The binder covers a surface made mostly of loops on a bacterial N-acetyltransferase domain-containing protein. The site takes in the target's N-terminal segment, a glycine-containing loop from the middle of the chain, and part of a nearby helix. The binder itself is a helical minibinder of 86 residues. All structures and all effects on binding described here come from computation, and none has been measured.

Target sequence: MADLSKVLYASEPTLDVAEFRRVLVESGLGETRPIDDEARLKTMLDNANLVLTARLDREGKPLVGVARGVTDFSWVCYISELAVSASAQGLGIGKGLMDEAQRQLGPSVAISLISMPDAVGFYERIGMMRMPDAFWLSRKR

Starting binder sequence: MVSEKKAYRVLKAIAKANGFEDEIEEFAKELAKKYGGLSPEEFAKKASEELLKRYPDLGKGVFENILAFLELSDEELEKYLEENFN

Co-folded model of the target and the binder:
Amino acid sequence: MADLSKVLYASEPTLDVAEFRRVLVESGLGETRPIDDEARLKTMLDNANLVLTARLDREGKPLVGVARGVTDFSWVCYISELAVSASAQGLGIGKGLMDEAQRQLGPSVAISLISMPDAVGFYERIGMMRMPDAFWLSRKR
Amino acid sequence: MVSEKKAYRVLKAIAKANGFEDEIEEFAKELAKKYGGLSPEEFAKKASEELLKRYPDLGKGVFENILAFLELSDEELEKYLEENFN
């Protein structure tokens, strides 16, 4: 049965790496992230300047979603992870995290990301455009 | 058993929560008519399968979301939507 507790959205620059890892795993995004390398995950968190959380408003305030990005707060933001735990998916939390990102970034900042194939419909519904001239240089490791 | 009216209301709530309420009207009516009268578990199973074909980004948890919304009274569901999506 889904938990229908109110969702709290916030900036959480001190997000614990274990909580981040858990949501990556539970969302399925962990399959393409270095979830077995805690030091690398911590480096990723420490060097991101947009770290947003979605927590259920009940005892324990369990983390159910994360948006992690890098931005100059002036022109551009790249969101590297938008992850919602599978048990909490389908309740608008991904949109809530994107709305919170837009609130914190303001109207002058563009948001970019690379979608998982099965999430393209979600991004289009919240108003994002596909950008055909994007380029990606793959990590070597 | 899930009434056709409750089935429709719950499907519209799923659509509102996920940002496609404006386009779901006829599909929600179709599913509510087709699967109304089933048990909550059977309705949730059938409706979630149909929704996932059209909206795969809803994720496999949409079954549990439908069950949770079905357990709410109409007033409780309306309050939930107001608090989270208005």
């Amino acid at each position: 049965m889904a938990d229908l507790s109110k969702v709290l959205y916030a900036s959480e620059p001190t997000l614990d790496v274990a909580e981040f890892r858990r949501v990556l795993v539970e969302s399925g995004l962990g399959e393409t992230r270095p979830i077995d390398d805690e030091a690398r995950l911590k480096t990723m968190l420490d060097n991101a300047n947009l770290v947003l959380t979605a927590r259920l408003d009940r005892e324990g305030k369990p983390l159910v979603g994360v948006a992690r990005g890098v931005t100059d707060f002036s022109w551009v933001c790249y969101i590297s992870e938008l992850a919602v735990s599978a048990s909490a998916q389908g309740l608008g939390i991904g949109k809530g995290l994107m709305d919170e990102a837009q609130r914190q970034l303001g109207p002058s900042v563009a948001i970019s990301l690379i979608s998982m194939p099965d999430a393209v419909g979600f991004y289009e519904r919240i108003g994002m455009m596909r950008m055909p001239d994007a380029f990606w240089l793959s990590r070597k490791r | 058993m899930v009434s056709e009216k409750k089935a429709y209301r719950v499907l519209k709530a799923i659509a509102k929560a996920n940002g496609f309420e404006d386009e779901i009207e006829e599909f929600a009516k179709e599913l509510a008519k087709k699967y109304g009268g089933l048990s909550p578990e059977e309705f949730a199973k059938k409706a979630s399968e149909e929704l996932l074909k059209r909206y795969p980004d809803l994720g496999k948890g949409v079954f549990e979301n439908i069950l949770a919304f079905l357990e709410l009274s109409d007033e409780e569901l309306e309050k939930y939507l107001e608090e989270n999506f208005n």

In the starting model, binder helices 4 and 5 lie against target M1, A2 and L4, and together with helix 1 they meet the target loop from Q89 to G92. The binder's loop residues F20 and D57 reach the target helix around R125. Each variant carries one change to the binder and is compared with the parent sequence, meaning the best design at that point.

Relative to the parent sequence, A68G makes the predicted interaction with the target weaker. The alanine, in binder helix 4, rests against target M1, A2 and L4, whereas glycine only grazes them. Losing the methyl group probably leaves this spot underfilled, and glycine may also make the helix less stable. A68 is retained.

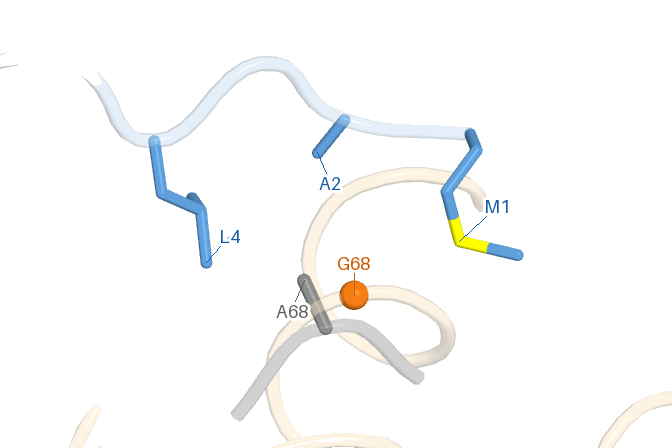
The A68G change beside target M1, A2 and L4, with the old side chain in gray, the new one in orange and target residues in blue. Dashes in these pictures mark polar contacts in a single prediction; the discussion ignores those that don't recur across predictions.

With E71Q, the binder is expected to bind about as tightly as before. Glutamate and glutamine at this helix 4 position both lie against target M1. The two are similar in size, which suggests that the contact does not depend on the negative charge. The change is not carried forward.

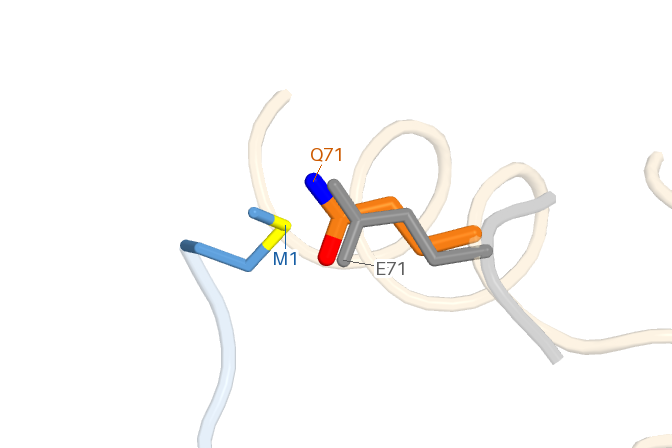
The E71Q change beside target M1.

Predicted affinity for the E64K variant stays about the same. In helix 4, binder E64 contacts target M1 and A2, hydrogen bonds to the M1 backbone, and makes a main-chain hydrogen bond with A2. Lysine merely brushes A2, and binder A68 also loses touch with both target residues. That so much can go at no clear cost suggests that the tip of the target chain contributes little in this background. The parent sequence keeps E64.

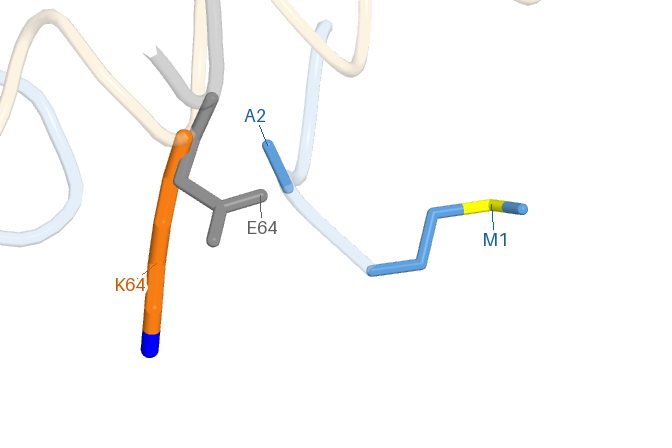
The E64K change with target M1 and A2.

According to the model, N18V likely diminishes binding. The asparagine, in binder helix 1, sits against target G90 and hydrogen bonds to its backbone. Valine preserves the contact, but its side chain cannot form the bond. Elsewhere, binder D57 parts from target F122, and binder E64 loses its packing with target M1 and its main-chain bond to A2. The exposed backbone of the target loop seems to favor a polar partner here, and N18 stays.

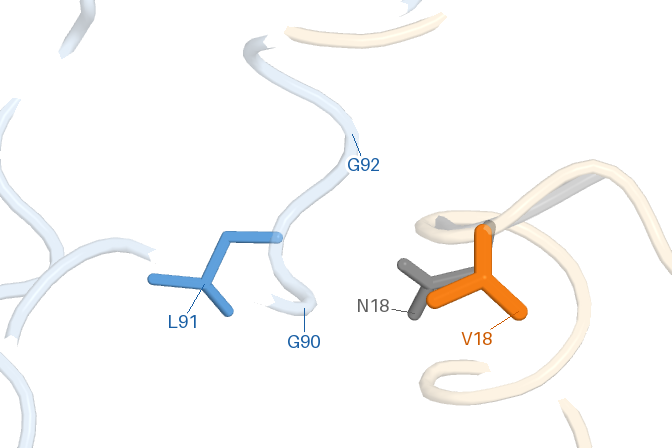
The N18V change with target G90, L91 and G92.

The Y80W variant's computed affinity stays roughly level with that of the parent sequence. Tyrosine in binder helix 5 leans on target L4. Tryptophan does so too, while adding a hydrogen bond to the L4 backbone and reaching target L91. However, binder F85 loses its contact with L91 and binder E64 releases target A2, so gains and losses may cancel. The change is not adopted.

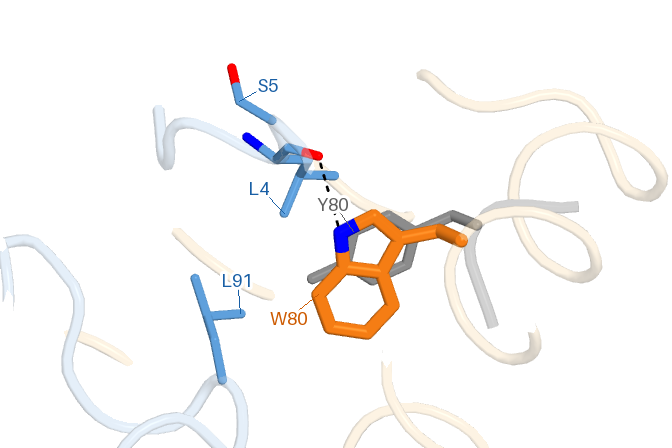
The Y80W change with target L4, S5 and L91.

In the N84D variant, the modelled association with the target is weaker than in the parent sequence. The helix 5 asparagine only skims target K6 and V7, and aspartate makes no consistent contact. Binder Y80 loses target L4 and binder E64 loses target A2, although binder D57 gains a hydrogen bond to the backbone of target F122. The slight contacts at position 84 do not explain the result, which may reflect a shift in the surrounding packing. N84 is retained.

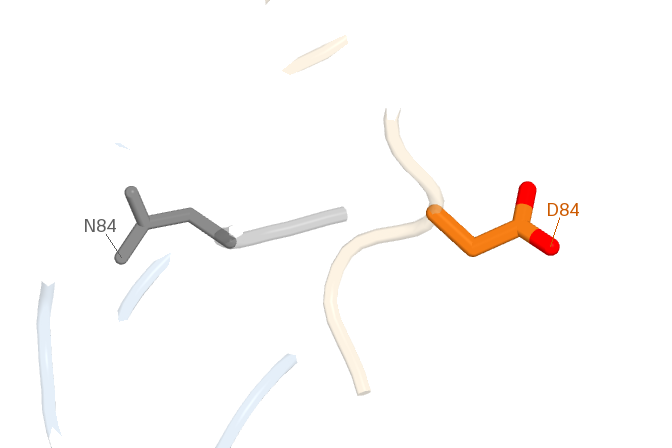
The N84D change, with the old binder laid onto the new pose and no target residue close enough to be drawn.

Compared with the parent sequence, A68D makes the predicted interaction far weaker. Alanine fits against target M1, A2 and L4, but with aspartate the model cannot place the binder reliably. A likely reason is the cost of burying a larger, charged group among nonpolar side chains. Taken with the glycine result, this points to a need for a small nonpolar side chain, and A68 again stays.

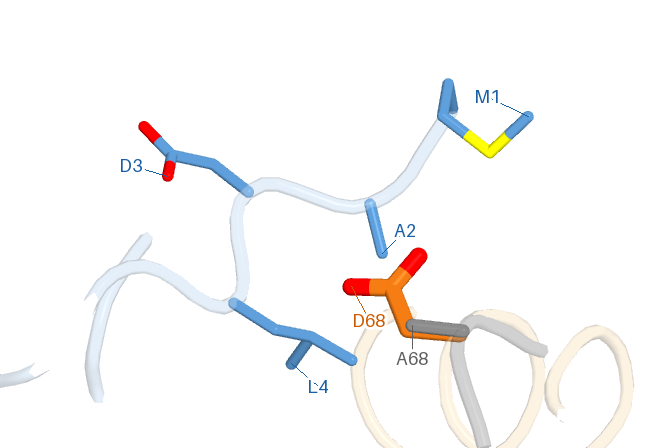
The A68D change with target M1, A2, D3 and L4.

With E26D, binding is expected to be about as tight as in the parent sequence. This position lies in binder helix 2, and neither residue makes lasting contact with the target. Shortening a side chain away from the interface while keeping its charge plausibly matters little. The change is set aside.

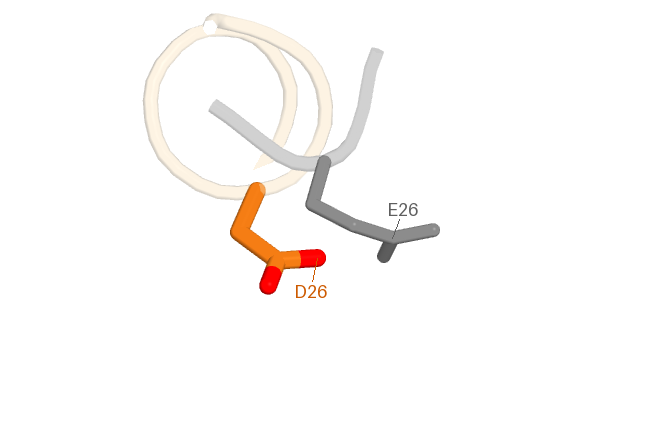
The E26D change, with no target residue near enough to be drawn.

Predicted affinity for the A17I variant goes up. Alanine in binder helix 1 touches target L91 and makes a main-chain hydrogen bond with target G92. Isoleucine keeps the L91 contact without that bond. Binder P56 now meets target D118, while binder N65 loses its hydrogen bond to the backbone of target G90. The larger aliphatic side chain probably covers the leucine more fully, which together with the new proline contact may outweigh the lost bonds. A17I enters the parent sequence.

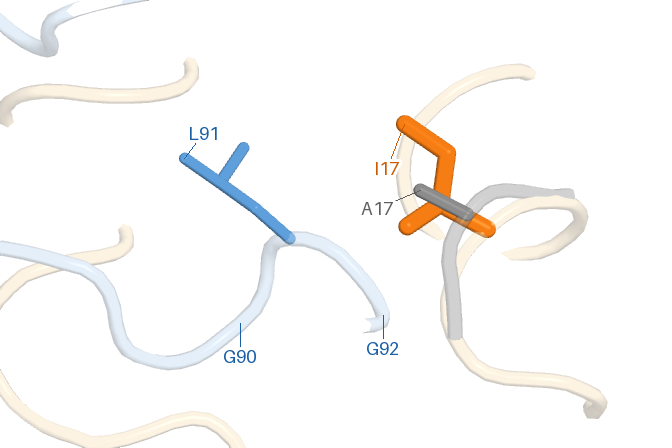
The A17I change with target G90, L91 and G92.

The model indicates that E64K, now made alongside I17, likely diminishes binding. Lysine still lies against target M1 and A2 but forms neither of the hydrogen bonds that glutamate makes to their backbone. Binder N65 regains its bond to target G90, while binder P56 loses target D118. The same change is about neutral in the starting design, so its cost seems to depend on background, perhaps because there is now a P56 contact to lose. E64 is kept.

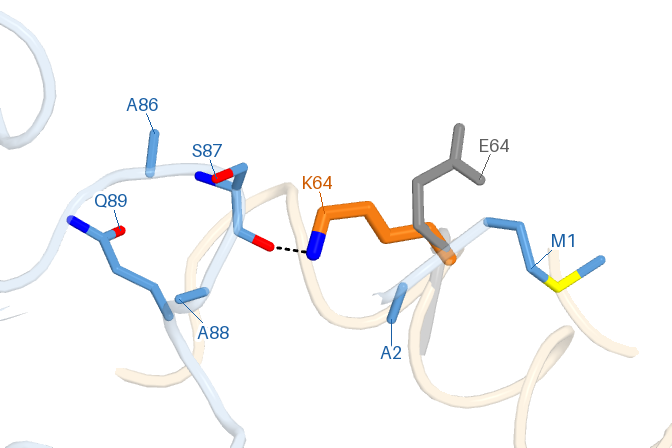
The E64K change with target M1, A2, A86, S87, A88 and Q89.

The L67W variant's predicted affinity rises above that of the parent sequence. Leucine in binder helix 4 scarcely reaches target M1, and tryptophan has no stable target contact in this model. The differences lie elsewhere: the backbones of binder K60 and G61 gain hydrogen bonds to target Q89, and binder V62 settles against target G90. Binder E64 gives up its packing with target M1 and its hydrogen bonds to M1 and A2. The benefit therefore appears indirect, possibly a reseating of helix 4 toward the central target loop. L67W is carried forward with A17I.

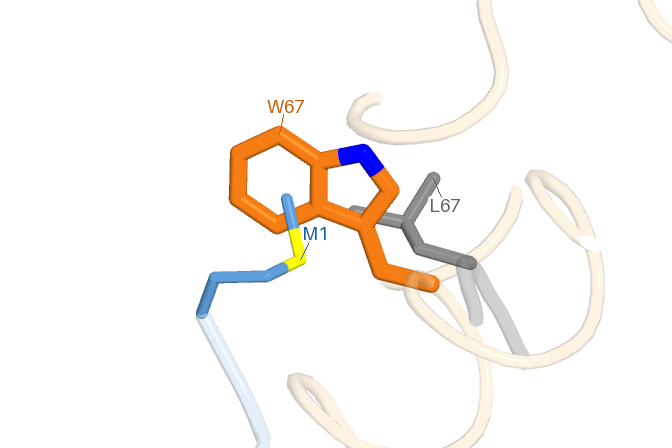
The L67W change near target M1.

In the K60R variant, computed binding is about as strong as in the parent sequence. Both residues at this helix 4 position hydrogen bond to target Q89 through their backbone, an interaction that exchanging one long basic side chain for another need not disturb. Binder F85 picks up a contact with target L91, without evident benefit. K60 remains.

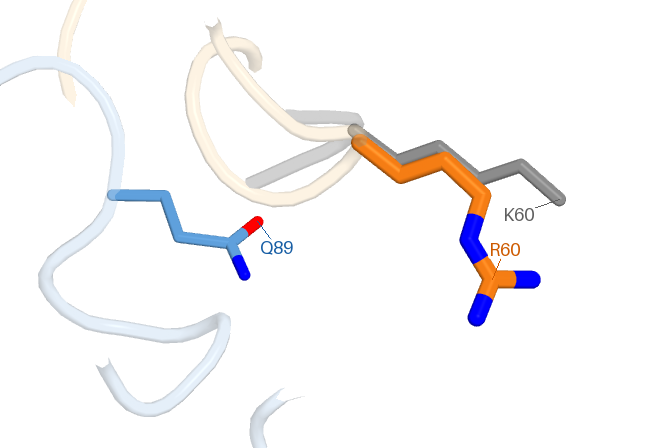
The K60R change beside target Q89.

Relative to the parent sequence, L58F makes the modelled interaction much weaker. L58 lies in the binder loop before helix 4 and shares a main-chain hydrogen bond with target G90, whereas phenylalanine makes only glancing contact with target Q89 and G90. Binder P56 and D57 lose their packing and main-chain bond, respectively, with target D118, and binder G61 loses its bond to Q89. Binder E64 returns to target M1 and A2. The aromatic ring may alter the loop's shape enough to pull its backbone away from the target. The change is rejected.

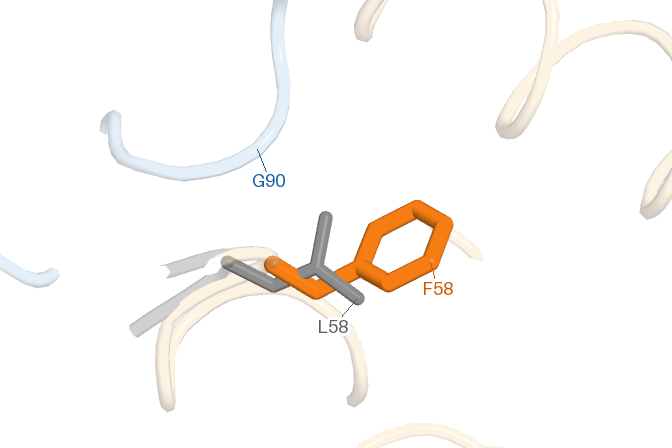
The L58F change beside target G90.

With F20T, the binder is expected to bind far less tightly. The phenylalanine, in the loop after binder helix 1, lies against target R125, and the threonine variant yields no dependable bound arrangement. An aromatic ring offers arginine a broad, flat surface that a short polar side chain cannot supply. It may also support the binder's own fold, and this variant does not separate the two roles. F20 is retained.

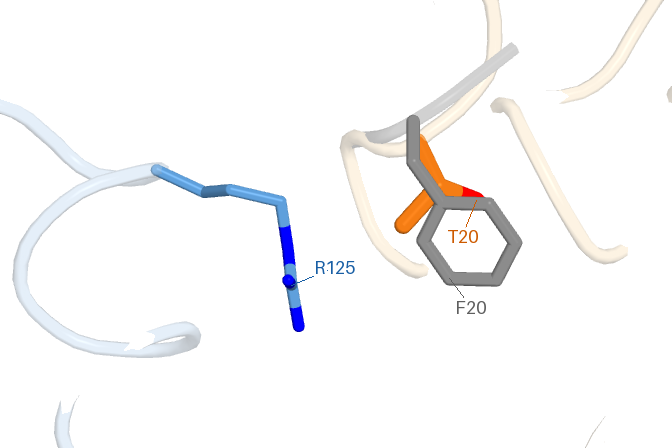
The F20T change beside target R125.

Predicted affinity for the F85Y variant increases. Although binder F85, in helix 5, touches target L91 and G92 in the starting design, it has no persistent target contact in the current parent sequence. Tyrosine rests against L91 and hydrogen bonds to its backbone. The added hydroxyl probably anchors the ring where it can cover the leucine, meeting both the polar and the nonpolar character of this loop. F85Y joins A17I and L67W in the parent sequence.

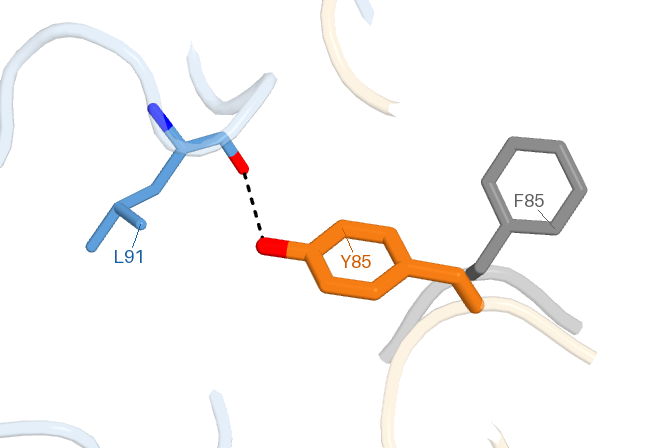
The F85Y change beside target L91.

By the model's account, L58Y likely diminishes binding by a large margin. The main-chain hydrogen bond from the binder's leucine to target G90 gives way to a marginal contact. Binder P56 separates from target D118, and binder D57 loses both its main-chain bond to D118 and its contact with target F122. Binder E64 again engages target M1 and A2. The resemblance to L58F suggests that the loop accommodates an aromatic ring poorly, with or without a hydroxyl. L58 stays.

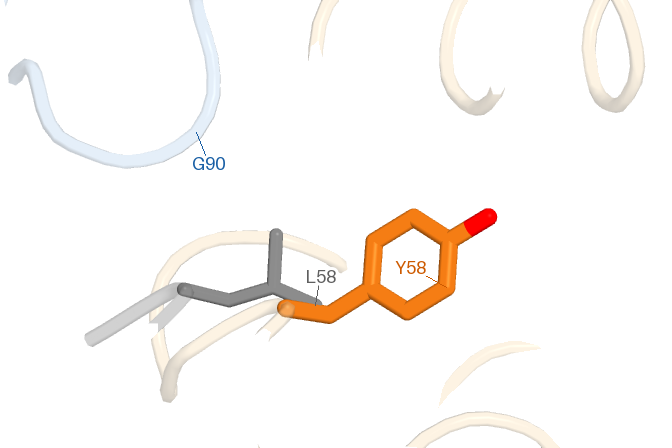
The L58Y change beside target G90.

The L58S variant's predicted affinity sinks far below that of the parent sequence. Serine also loses the main-chain bond and hardly reaches target G90. The links from binder P56 and D57 to target D118 disappear, as does the contact of binder F20 with target R125, while binder E64 regains target M1 and A2. Because a small residue fails as the large ones do, excess bulk cannot be the whole explanation. More likely, leucine's particular shape and nonpolar character hold the loop in a conformation that matches the target. The change is not kept.

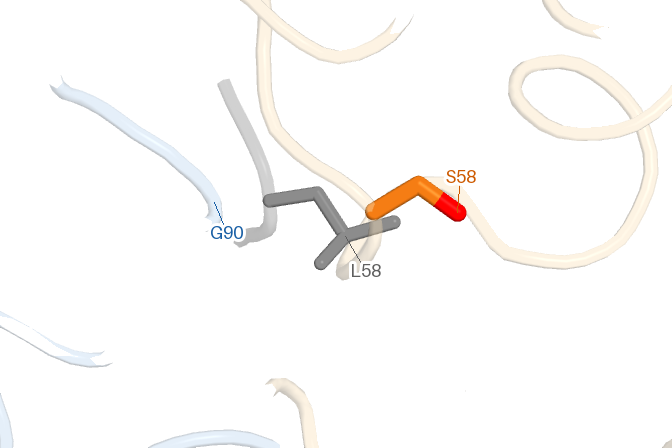
The L58S change beside target G90.

The best design overall combines A17I, L67W and F85Y. It is predicted to bind far better than the starting design, and its interface is modelled with confidence. In this final model, binder W67 does make contact with target M1.

Final binder sequence: MVSEKKAYRVLKAIAKINGFEDEIEEFAKELAKKYGGLSPEEFAKKASEELLKRYPDLGKGVFENIWAFLELSDEELEKYLEENYN

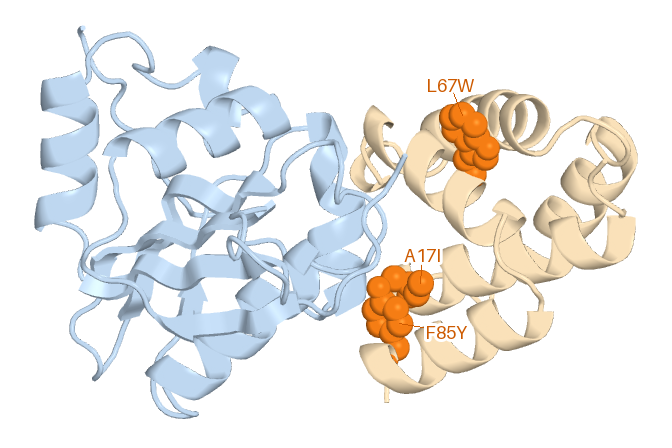
The whole final complex, with the target in pale blue, the binder in pale orange and the side chains that differ from the start as orange spheres.

The predictions favor a binder that covers target L4 and L91 with nonpolar side chains while hydrogen bonding to the backbone of the target loop from S87 to L91. On the binder, this means a larger aliphatic residue such as isoleucine at 17, a small nonpolar one at 68, and aromatic rings at 69 and 80, with tyrosine at 85 supplying both a ring and a hydrogen bond. The amides of binder N18 and N65 bond to the same stretch of backbone, and tryptophan is favored at 67, perhaps indirectly. At the target helix, R125 is met by the ring of binder F20 and a salt bridge from binder D57. Leucine at binder position 58 appears to set up the neighboring backbone for bonds to target Q89, G90 and D118. The roles of binder D57, N65 and F69 rest on modelled contacts alone, since no variant alters them.

The predictions disfavor glycine or aspartate at binder position 68, valine at 18, threonine at 20, aspartate at 84, an aromatic residue or serine at 58, and lysine at 64 once I17 is present. Conservative changes at 26, 60 and 71, or tryptophan at 80, make little difference. Extra contact with target M1 and A2 appears to be a poor exchange for any loss of hold on the target's central loop and adjoining helix.